Engineer: What chemical problem does this site pose?

Analyst: The target is a Fido domain-containing protein from Methanosarcinales. It offers the edge of a strand, whose backbone can pair with another strand, next to a greasy groove between helices. Charged and polar side chains ring that groove. A binder has to fill the grease without burying unpaired charge.

Engineer: The sequences, then. The binder is a nanobody.

Target: MWWTKGILNEGSVEYLIYLLEKDNDRFKKAAIVLYRIITNHPFMDGNKRTAFEVADFLLRHEGYYIDARDEEIIKILIEIAKYKCSEERIIEWLKRNSRQLHSRE
Starting nanobody: EVQLVESGGGLVQPGGSLRLSCAASGVTGPIIIAGWFRQAPGKGREFVATHGRISGNVRTNYADSVKGRFTISRDNAGNSVYLQMNSLRAEDTAVYYCLFLELSSGPRPGLYLYWGQGTQVTVSS

Predicted complex (target, then binder):
């Protein structure tokens, strides 16, 4: 078994429960996951990778996946950890850098 | 401590069926999404299916390559996930990994992503 964890404060857990129940904006949910996991422990080893994996899995459930070059992914995760990337900018980045999982018809 | 146990893999002929199981123990919060990925030799991990259960609302999602042939399901408690694989083809040969996303409010609140160790599925004449 292999596992990873994205530590959150209680307020972020409550907010995510609300979003998961009431909000259909898939990119907002993924952006909140990235932002809150990373900024909770910005210097913790592996925390950026964990946030990315959780966000990507959430999006795959929503019919999308993150498809970007590794250097572009690393760049935005670092900017989030430095508090240089707003949630709105993360949403926009995810919209541009995600693909639909399914063929369109 | 969370533990995942995968089972149900094996050798099967083309056109055959297998049922994979993955059971989680030790979770302290709801598993909001469960899923399966697979990895064939020399390839990256490929998405197969997800099953989400949030506030009683159930939704599934499948890769186009398996849609109509595979069915993902969970038990009522939600701590086990199953993959019924029908009409198996040679290209379905891979190690299959289960994946659980737990949302925990316990002493360490967070989103916890657990990967199974994998179970081999081989489709061969």
């Amino acid at each position: 078994m292999w596992w990873t964890k994205g530590i959150l404060n209680e307020g972020s857990v409550e907010y995510l429960i609300y979003l998961l129940e009431k909000d259909n904006d898939r990119f907002k949910k993924a952006a909140i996951v990235l932002y809150r996991i990373i900024t909770n422990h910005p210097f913790m080893d592996g925390n950026k990778r964990t946030a990315f994996e959780v966000a990507d899995f959430l999006l795959r459930h929503e019919g999308y996946y993150i498809d970007a070059r590794d250097e572009e992914i690393i760049k935005i995760l670092i900017e989030i950890a430095k508090y240089k990337c707003s949630e709105e900018r993360i949403i926009e980045w995810l919209k541009r850098n995600s693909r639909q999982l399914h063929s369109r018809e | 401590e969370v533990q995942l146990v995968e089972s149900g893999g094996g050798l099967v002929q083309p056109g055959g069926s297998l049922r994979l199981s993955c059971a989680a123990s030790g979770v302290t919060g709801p598993i909001i999404i469960a899923g399966w990925f697979r990895q064939a030799p020399g390839k990256g991990r490929e998405f197969v299916a997800t099953h989400g259960r949030i506030s009683g609302n159930v939704r599934t999602n499948y890769a186009d390559s398996v849609k109509g042939r595979f069915t993902i399901s969970r038990d009522n408690a939600g701590n086990s996930v199953y993959l019924q694989m029908n009409s198996l083809r040679a290209e379905d040969t891979a190690v299959y990994y289960c994946l659980f996303l737990e949302l925990s409010s316990g002493p360490r609140p967070g989103l916890y992503l657990y990967w199974g160790q994998g179970t081999q599925v081989t489709v061969s004449s």

Analyst: The complexes are all predicted structures, and binding is judged from how their modelled interfaces score; nothing here is measured. In the starting model, CDR3 residues P109, L111 and L113 pair backbone to backbone with the target's L8, G6 and T4, and framework W115 does so with W2. CDR1 and CDR2 lie over the target's F57, H61 and E21.

Engineer: The first step combines I33->Y, R59->N, Y112->D and L113->Q. In the nanobody, I33 packs against the target's F57, L58 and H61, R59 forms a salt bridge with E62, and Y112 lies on K5. L113 pairs with T4 and packs on E53, V54 and F57. What happens?

Analyst: Predicted affinity is far lower, so the starting design remains the working design. The model no longer places the nanobody reliably, leaving no new contacts to read. Polar Q113 facing V54 and F57 is a plausible problem, but four mutations came together and none can be blamed alone.

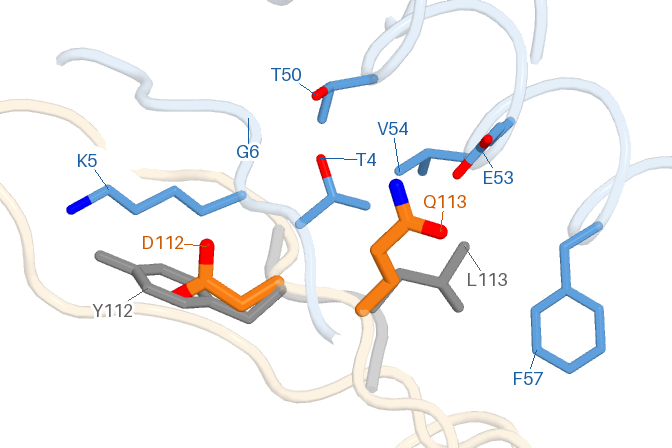
L113->Q and Y112->D laid onto the earlier pose, with old side chains gray, new ones orange, and target residues including T4, K5, V54 and F57 blue. Each close-up shows one of several predicted models, with close polar atoms joined by dashes; the discussion ignores those that don't recur across predictions.

Engineer: Next come I33->V, L99->M, Y112->F and L113->Q. L99 packs on the target's F57; the other three positions are as before.

Analyst: Again, predicted binding is greatly reduced, and the working design stands. No trustworthy placement comes back. Q113 is shared with the previous step, which fits a need for grease there, though the bundle doesn't prove it.

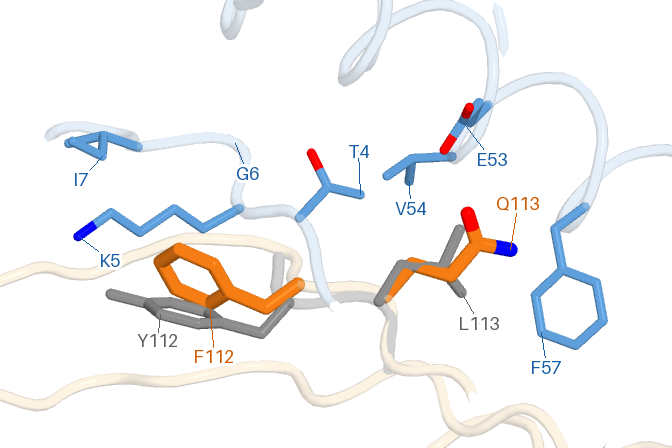
L113->Q and Y112->F laid onto the earlier pose, near the target's T4, K5, E53, V54 and F57.

Engineer: Now a single mutation, R108->T in CDR3. R108 sits close to the target's K5, positive beside positive. Does removing that charge help?

Analyst: Not on its own: predicted affinity is lower, and R108 stays. T108 rests on the target's L8 and the like-charge pairing is gone, so the contacts don't explain the loss.

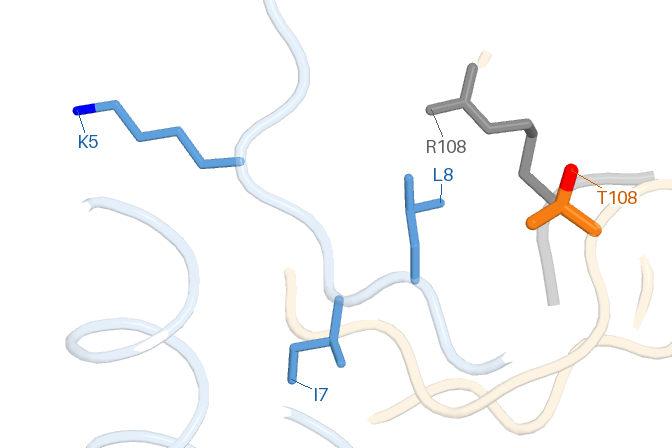
R108->T in CDR3, with the target's K5, I7 and L8.

Engineer: L111->W, also in CDR3. L111 pairs with the backbone of G6 and packs on the target's L8, V33 and V54. Could a larger greasy side chain fill more of the groove?

Analyst: Predicted binding is reduced, and the mutation is dropped. W111 reaches the target's L16 and I37 while keeping V33 and V54, but the G6 pairing and the L8 contact disappear. Probably the ring is too bulky to fit without disturbing the strand pairing.

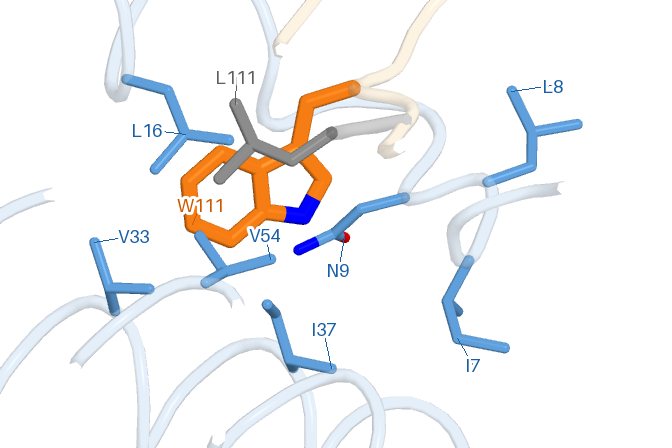
L111->W in CDR3, with the target's L8, L16, V33, I37 and V54.

Engineer: The next step joins I54->Y, S55->G, R108->T and Y112->F. In CDR2, I54 packs on the target's L20 and E21, and S55 hydrogen-bonds to E21. R108 and Y112 both sit near K5.

Analyst: Here predicted affinity is higher, and all four mutations enter the working design. Y54 covers L20 and H61 and hydrogen-bonds to E62. G55 gives up the E21 bond, T108 rests on I7, and F112 stays on K5. Elsewhere, R59 packs on E62 and L111 gains L16. The broad aromatic ring at 54 may help, but the credit belongs to the set; R108->T alone did worse in the starting design.

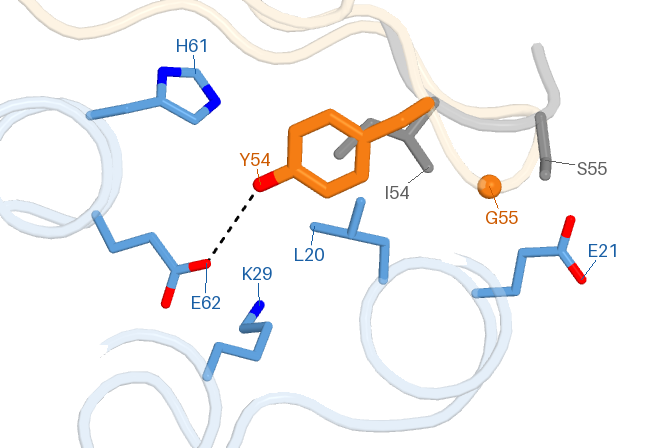
I54->Y and S55->G in CDR2, with the target's L20, E21, H61 and E62.

Engineer: On that new background, L113->D alone. L113 still pairs with T4 and lies against the target's E53, V54 and F57.

Analyst: Predicted binding is much reduced, so L113 is kept. The model loses its confident placement. A likely reason is that a charged side chain is poorly suited to the greasy surface of V54 and F57.

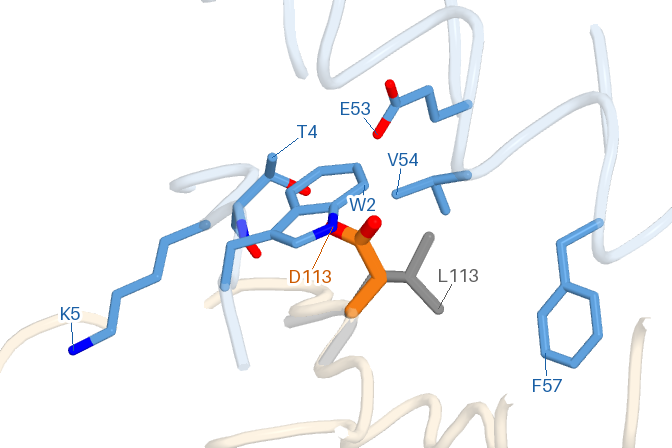
L113->D laid onto the earlier pose, with the target's T4, E53, V54 and F57.

Engineer: Then I33->L, G55->D, L99->I and G110->E. I33 packs on F57, L58 and H61, and L99 on F57. G55 lightly brushes the target's L20 and E21, while G110 skims G6, I7, L8 and V13.

Analyst: A large drop in predicted affinity, and nothing is carried forward. The pose is unreliable. Acids at two positions that had no side chain are plausible culprits, but the conservative swaps at 33 and 99 came along too, so the cause stays open.

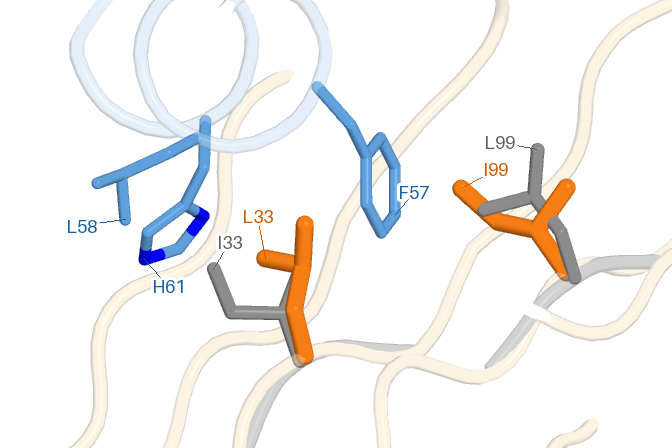
I33->L and L99->I laid onto the earlier pose, with the target's F57, L58 and H61.

Engineer: What about I33->P by itself, at that same CDR1 position against F57, L58 and H61?

Analyst: Predicted affinity is far lower, and I33 stays. This time there is a pose to inspect: P33 still touches F57 and H61 but not L58. Further off, T50 and R59 lose their hydrogen bonds to H61, and L4 comes away from the target's M1. Proline's rigid ring probably disturbs the loop as well as shrinking the contact.

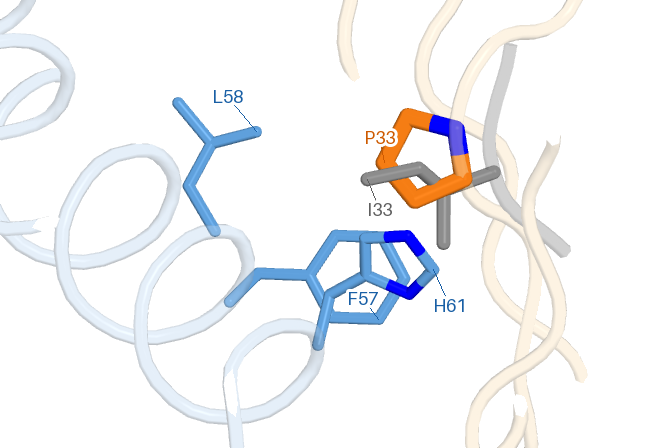
I33->P in CDR1, with the target's F57, L58 and H61.

Engineer: S105->L is next. S105, in CDR3, only grazes the target's V13.

Analyst: Predicted binding is improved, and L105 joins the working design. It lightly touches V13 and I17, although R59 loses its hydrogen bond to the backbone of H61. A greasy side chain suits these greasy neighbors better than serine does, though such light contact explains only part of the gain.

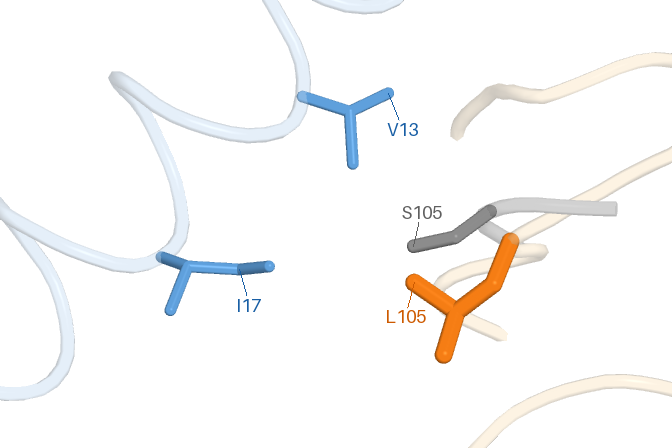
S105->L in CDR3, with the target's V13 and I17.

Engineer: At the same position, L105->P. Does another nonpolar residue serve as well beside V13 and I17?

Analyst: It doesn't: predicted affinity is lower, and L105 remains. P105 still brushes V13 but misses I17, perhaps because its side chain is shorter and more rigid.

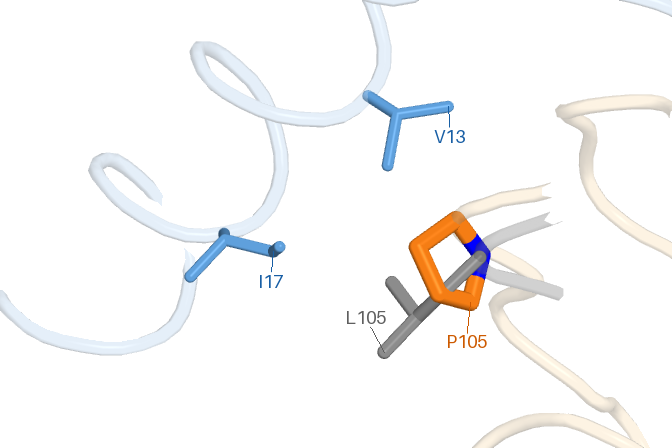
L105->P in CDR3, with the target's V13 and I17.

Engineer: Back to CDR2 with G52->E. G52 has only a faint contact with the target's H61.

Analyst: Predicted binding is severely reduced, so the glycine stays. No dependable pose results. There is probably little room for a large, charged side chain where glycine had none.

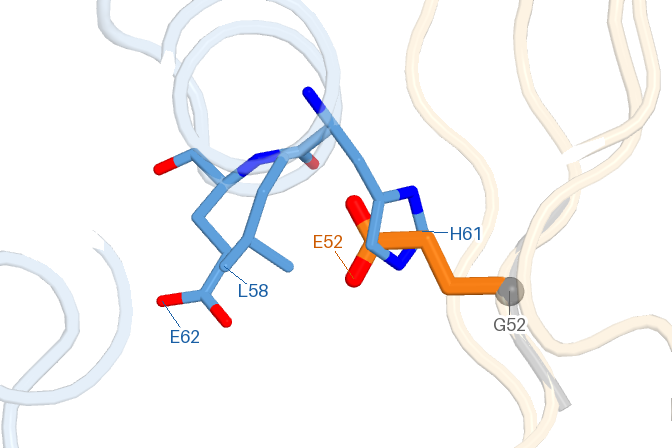
G52->E laid onto the earlier pose, with the target's L58, H61 and E62.

Engineer: Y54->F removes just the hydroxyl. Y54 packs on L20 and H61 and hydrogen-bonds to E62. How much does that bond matter?

Analyst: Little, it seems. Predicted affinity is essentially unchanged, and the working design keeps Y54. F54 settles on the target's I17, L20 and E21 instead, and the nanobody's L101 picks up L58. The aromatic ring likely makes up for the lost hydrogen bond.

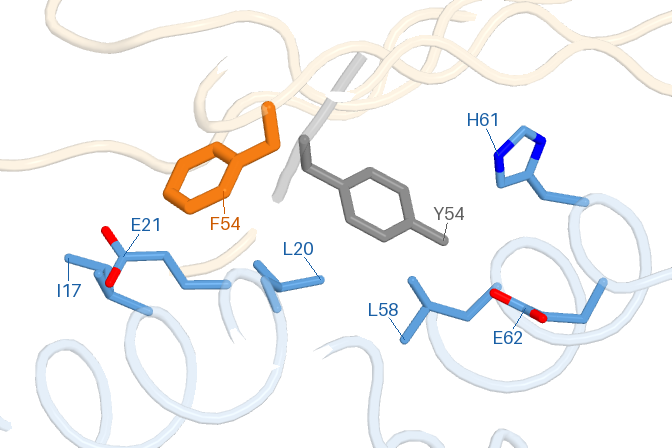
Y54->F in CDR2, with the target's I17, L20, E21, H61 and E62.

Engineer: Another combination: T50->M, G55->N, P109->T and F112->E. T50 packs on F57 and both touches and hydrogen-bonds to H61. G55 grazes L20 and E21, P109 pairs with the backbone of L8, and F112 lies on K5.

Analyst: Far lower predicted affinity, and no change is kept. The interface can't be placed with confidence. E112 would put a negative charge near positive K5, yet that isn't enough to rescue the set. The contacts can't say which mutation does the damage.

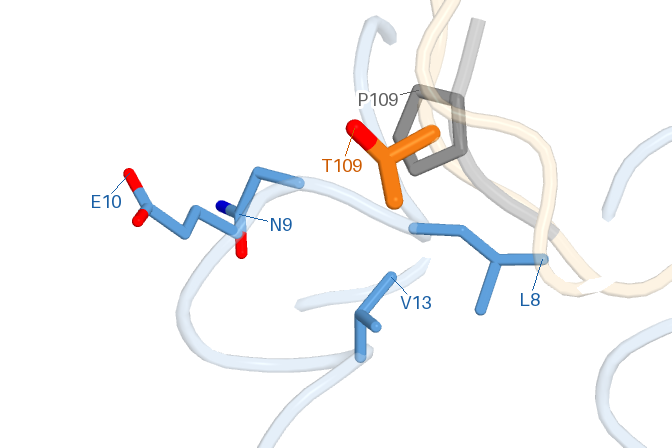
P109->T in CDR3, with the target's L8, N9, E10 and V13.

Engineer: Y54->W brings a larger aromatic ring to the place where Y54 meets L20, H61 and E62.

Analyst: Predicted binding is about the same, and Y54 stays. Like phenylalanine, W54 rests on I17, L20 and E21 and gives up the bond to E62, while L101 gains L58. The position appears to tolerate any of these aromatic rings.

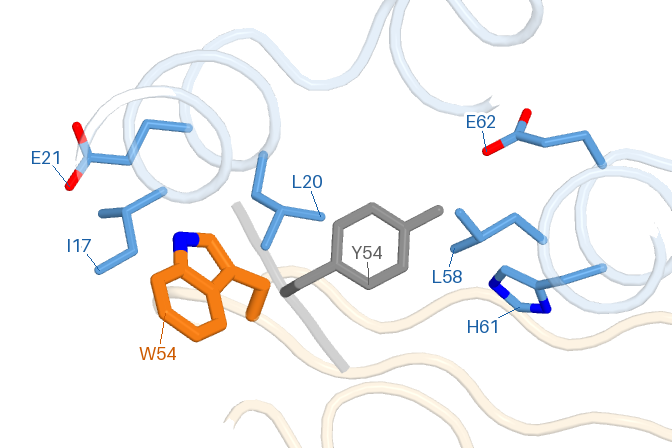
Y54->W in CDR2, with the target's I17, L20, E21, H61 and E62.

Engineer: T50->A tests a small residue alone. T50 packs on F57 and H61 and hydrogen-bonds to H61.

Analyst: That small trim comes with a large fall in predicted affinity, and T50 is kept. A50 touches only H61. Y54 gains hydrogen bonds to K29 and H61, and N61 packs on H61, but F37 loses R60 and L113 loses its packing on T4. Alanine can't replace threonine's side-chain hydrogen bond, which probably contributes to the loss.

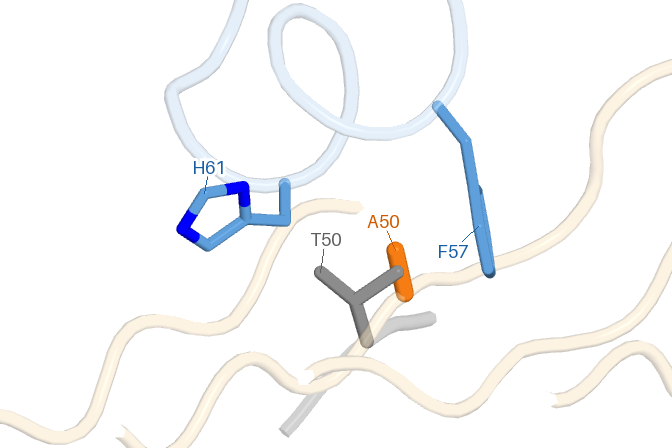
T50->A in CDR2, with the target's F57 and H61.

Engineer: Next, Y54->I, G55->S, T108->S and F112->Y. Three of these restore starting residues. Y54 covers L20 and H61 and bonds to E62, G55 brushes L20 and E21, T108 packs on I7, and F112 on K5.

Analyst: Predicted binding is greatly reduced, and the working design is unchanged. I54 holds only L20, S55 grazes E21, S108 barely reaches K5, and Y112 stays on K5. Loss of the aromatic ring at 54 is a reasonable suspect, but the mutations aren't separated.

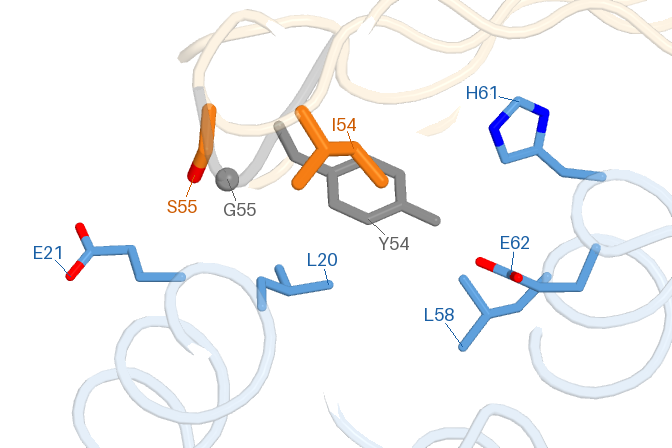
Y54->I and G55->S in CDR2, with the target's L20, E21, H61 and E62.

Engineer: And G52->Q, L101->Y, G110->L and L111->H? G52 is close to H61, and L101 packs on V54 and F57. G110 skims G6, I7, L8 and V13. L111 pairs with G6 and fills the space among L8, L16, V33 and V54.

Analyst: Predicted affinity drops sharply, and none is carried forward. The model finds no reliable arrangement. Polar H111 among greasy residues is one likely fault, but the others can't be cleared.

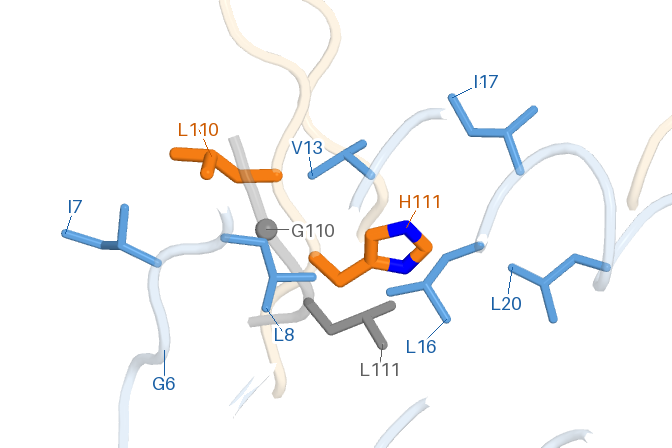
L111->H and G110->L in CDR3, with the target's G6, L8, V13, L16 and I17.

Engineer: H51->K, in CDR2. H51 makes only slight contact with the target's H61.

Analyst: Predicted binding is far weaker, so H51 remains. K51 touches H61 just as faintly, but neighboring Y54 loses both its packing on H61 and its bond to E62. The longer, charged side chain may disturb Y54, though Y54->F also lost that bond at no cost, so the contacts don't fully explain the fall.

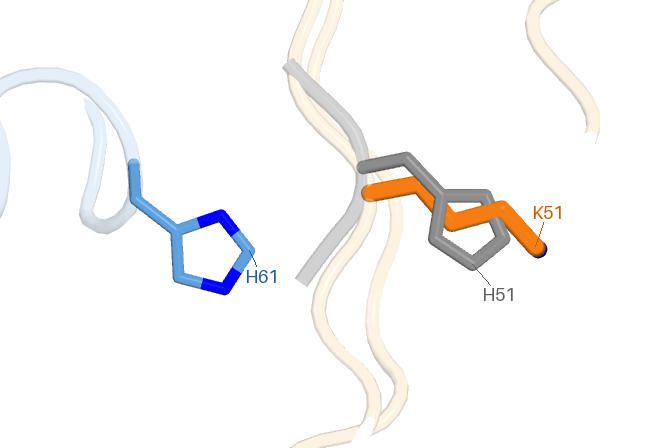
H51->K in CDR2, with the target's H61.

Engineer: L113->E puts a longer acid where L113 pairs with T4 and packs on T4, E53 and F57.

Analyst: Predicted affinity is far lower again, and L113 is retained. No confident pose emerges. As with aspartate, a charged side chain probably fits badly against this greasy surface.

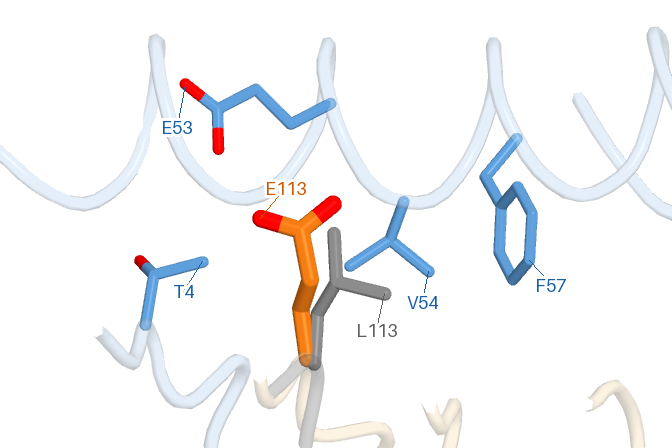
L113->E laid onto the earlier pose, with the target's T4, E53, V54 and F57.

Engineer: Which design comes out best overall?

Analyst: The working design that gained S105->L. It differs from the start by I54->Y, S55->G, S105->L, R108->T and Y112->F, and its predicted affinity is far higher than the starting design's.

Final nanobody: EVQLVESGGGLVQPGGSLRLSCAASGVTGPIIIAGWFRQAPGKGREFVATHGRYGGNVRTNYADSVKGRFTISRDNAGNSVYLQMNSLRAEDTAVYYCLFLELSLGPTPGLFLYWGQGTQVTVSS

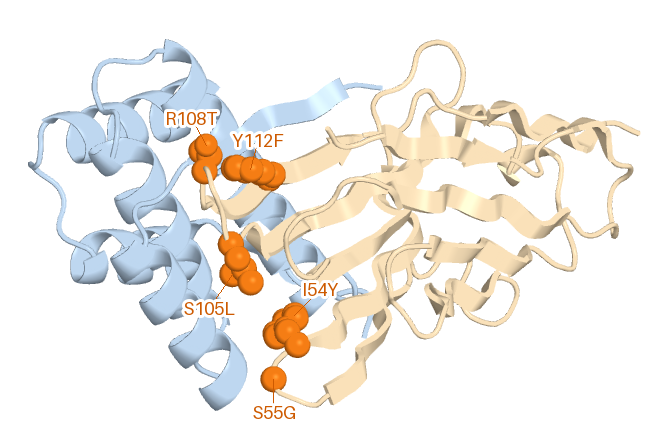
The whole final complex, with the target pale blue, the nanobody pale orange and the side chains that differ from the start as orange spheres.

Engineer: So what does this target want from a binder?

Analyst: The predictions favor a CDR3 that pairs with the target's first strand and turns grease toward the helices. L113 is the clearest case: both acids fail there alone, and glutamine fails in both combinations. L111 should stay greasy but no larger than leucine, since tryptophan costs affinity; histidine is suspect, though tested only in a set. L99 and L101 also line F57, but were changed only in combinations. At 105, leucine is favored over serine and proline.

In CDR1, I33 suits F57, L58 and H61; proline is clearly poor, while other replacements were never isolated. In CDR2, keep T50, which packs and hydrogen-bonds at H61, and H51. Position 54 accepts tyrosine, phenylalanine or tryptophan equally well. Leave G52 small: glutamate fails there alone. Larger residues at G55 and G110 appear only in failed sets, so caution there is provisional.

Near K5, the lesson is less tidy. Threonine at 108 hurts alone but belongs to a successful set, so removing a like charge is no guaranteed gain. Above all, avoid placing charge against the greasy surface around V54 and F57.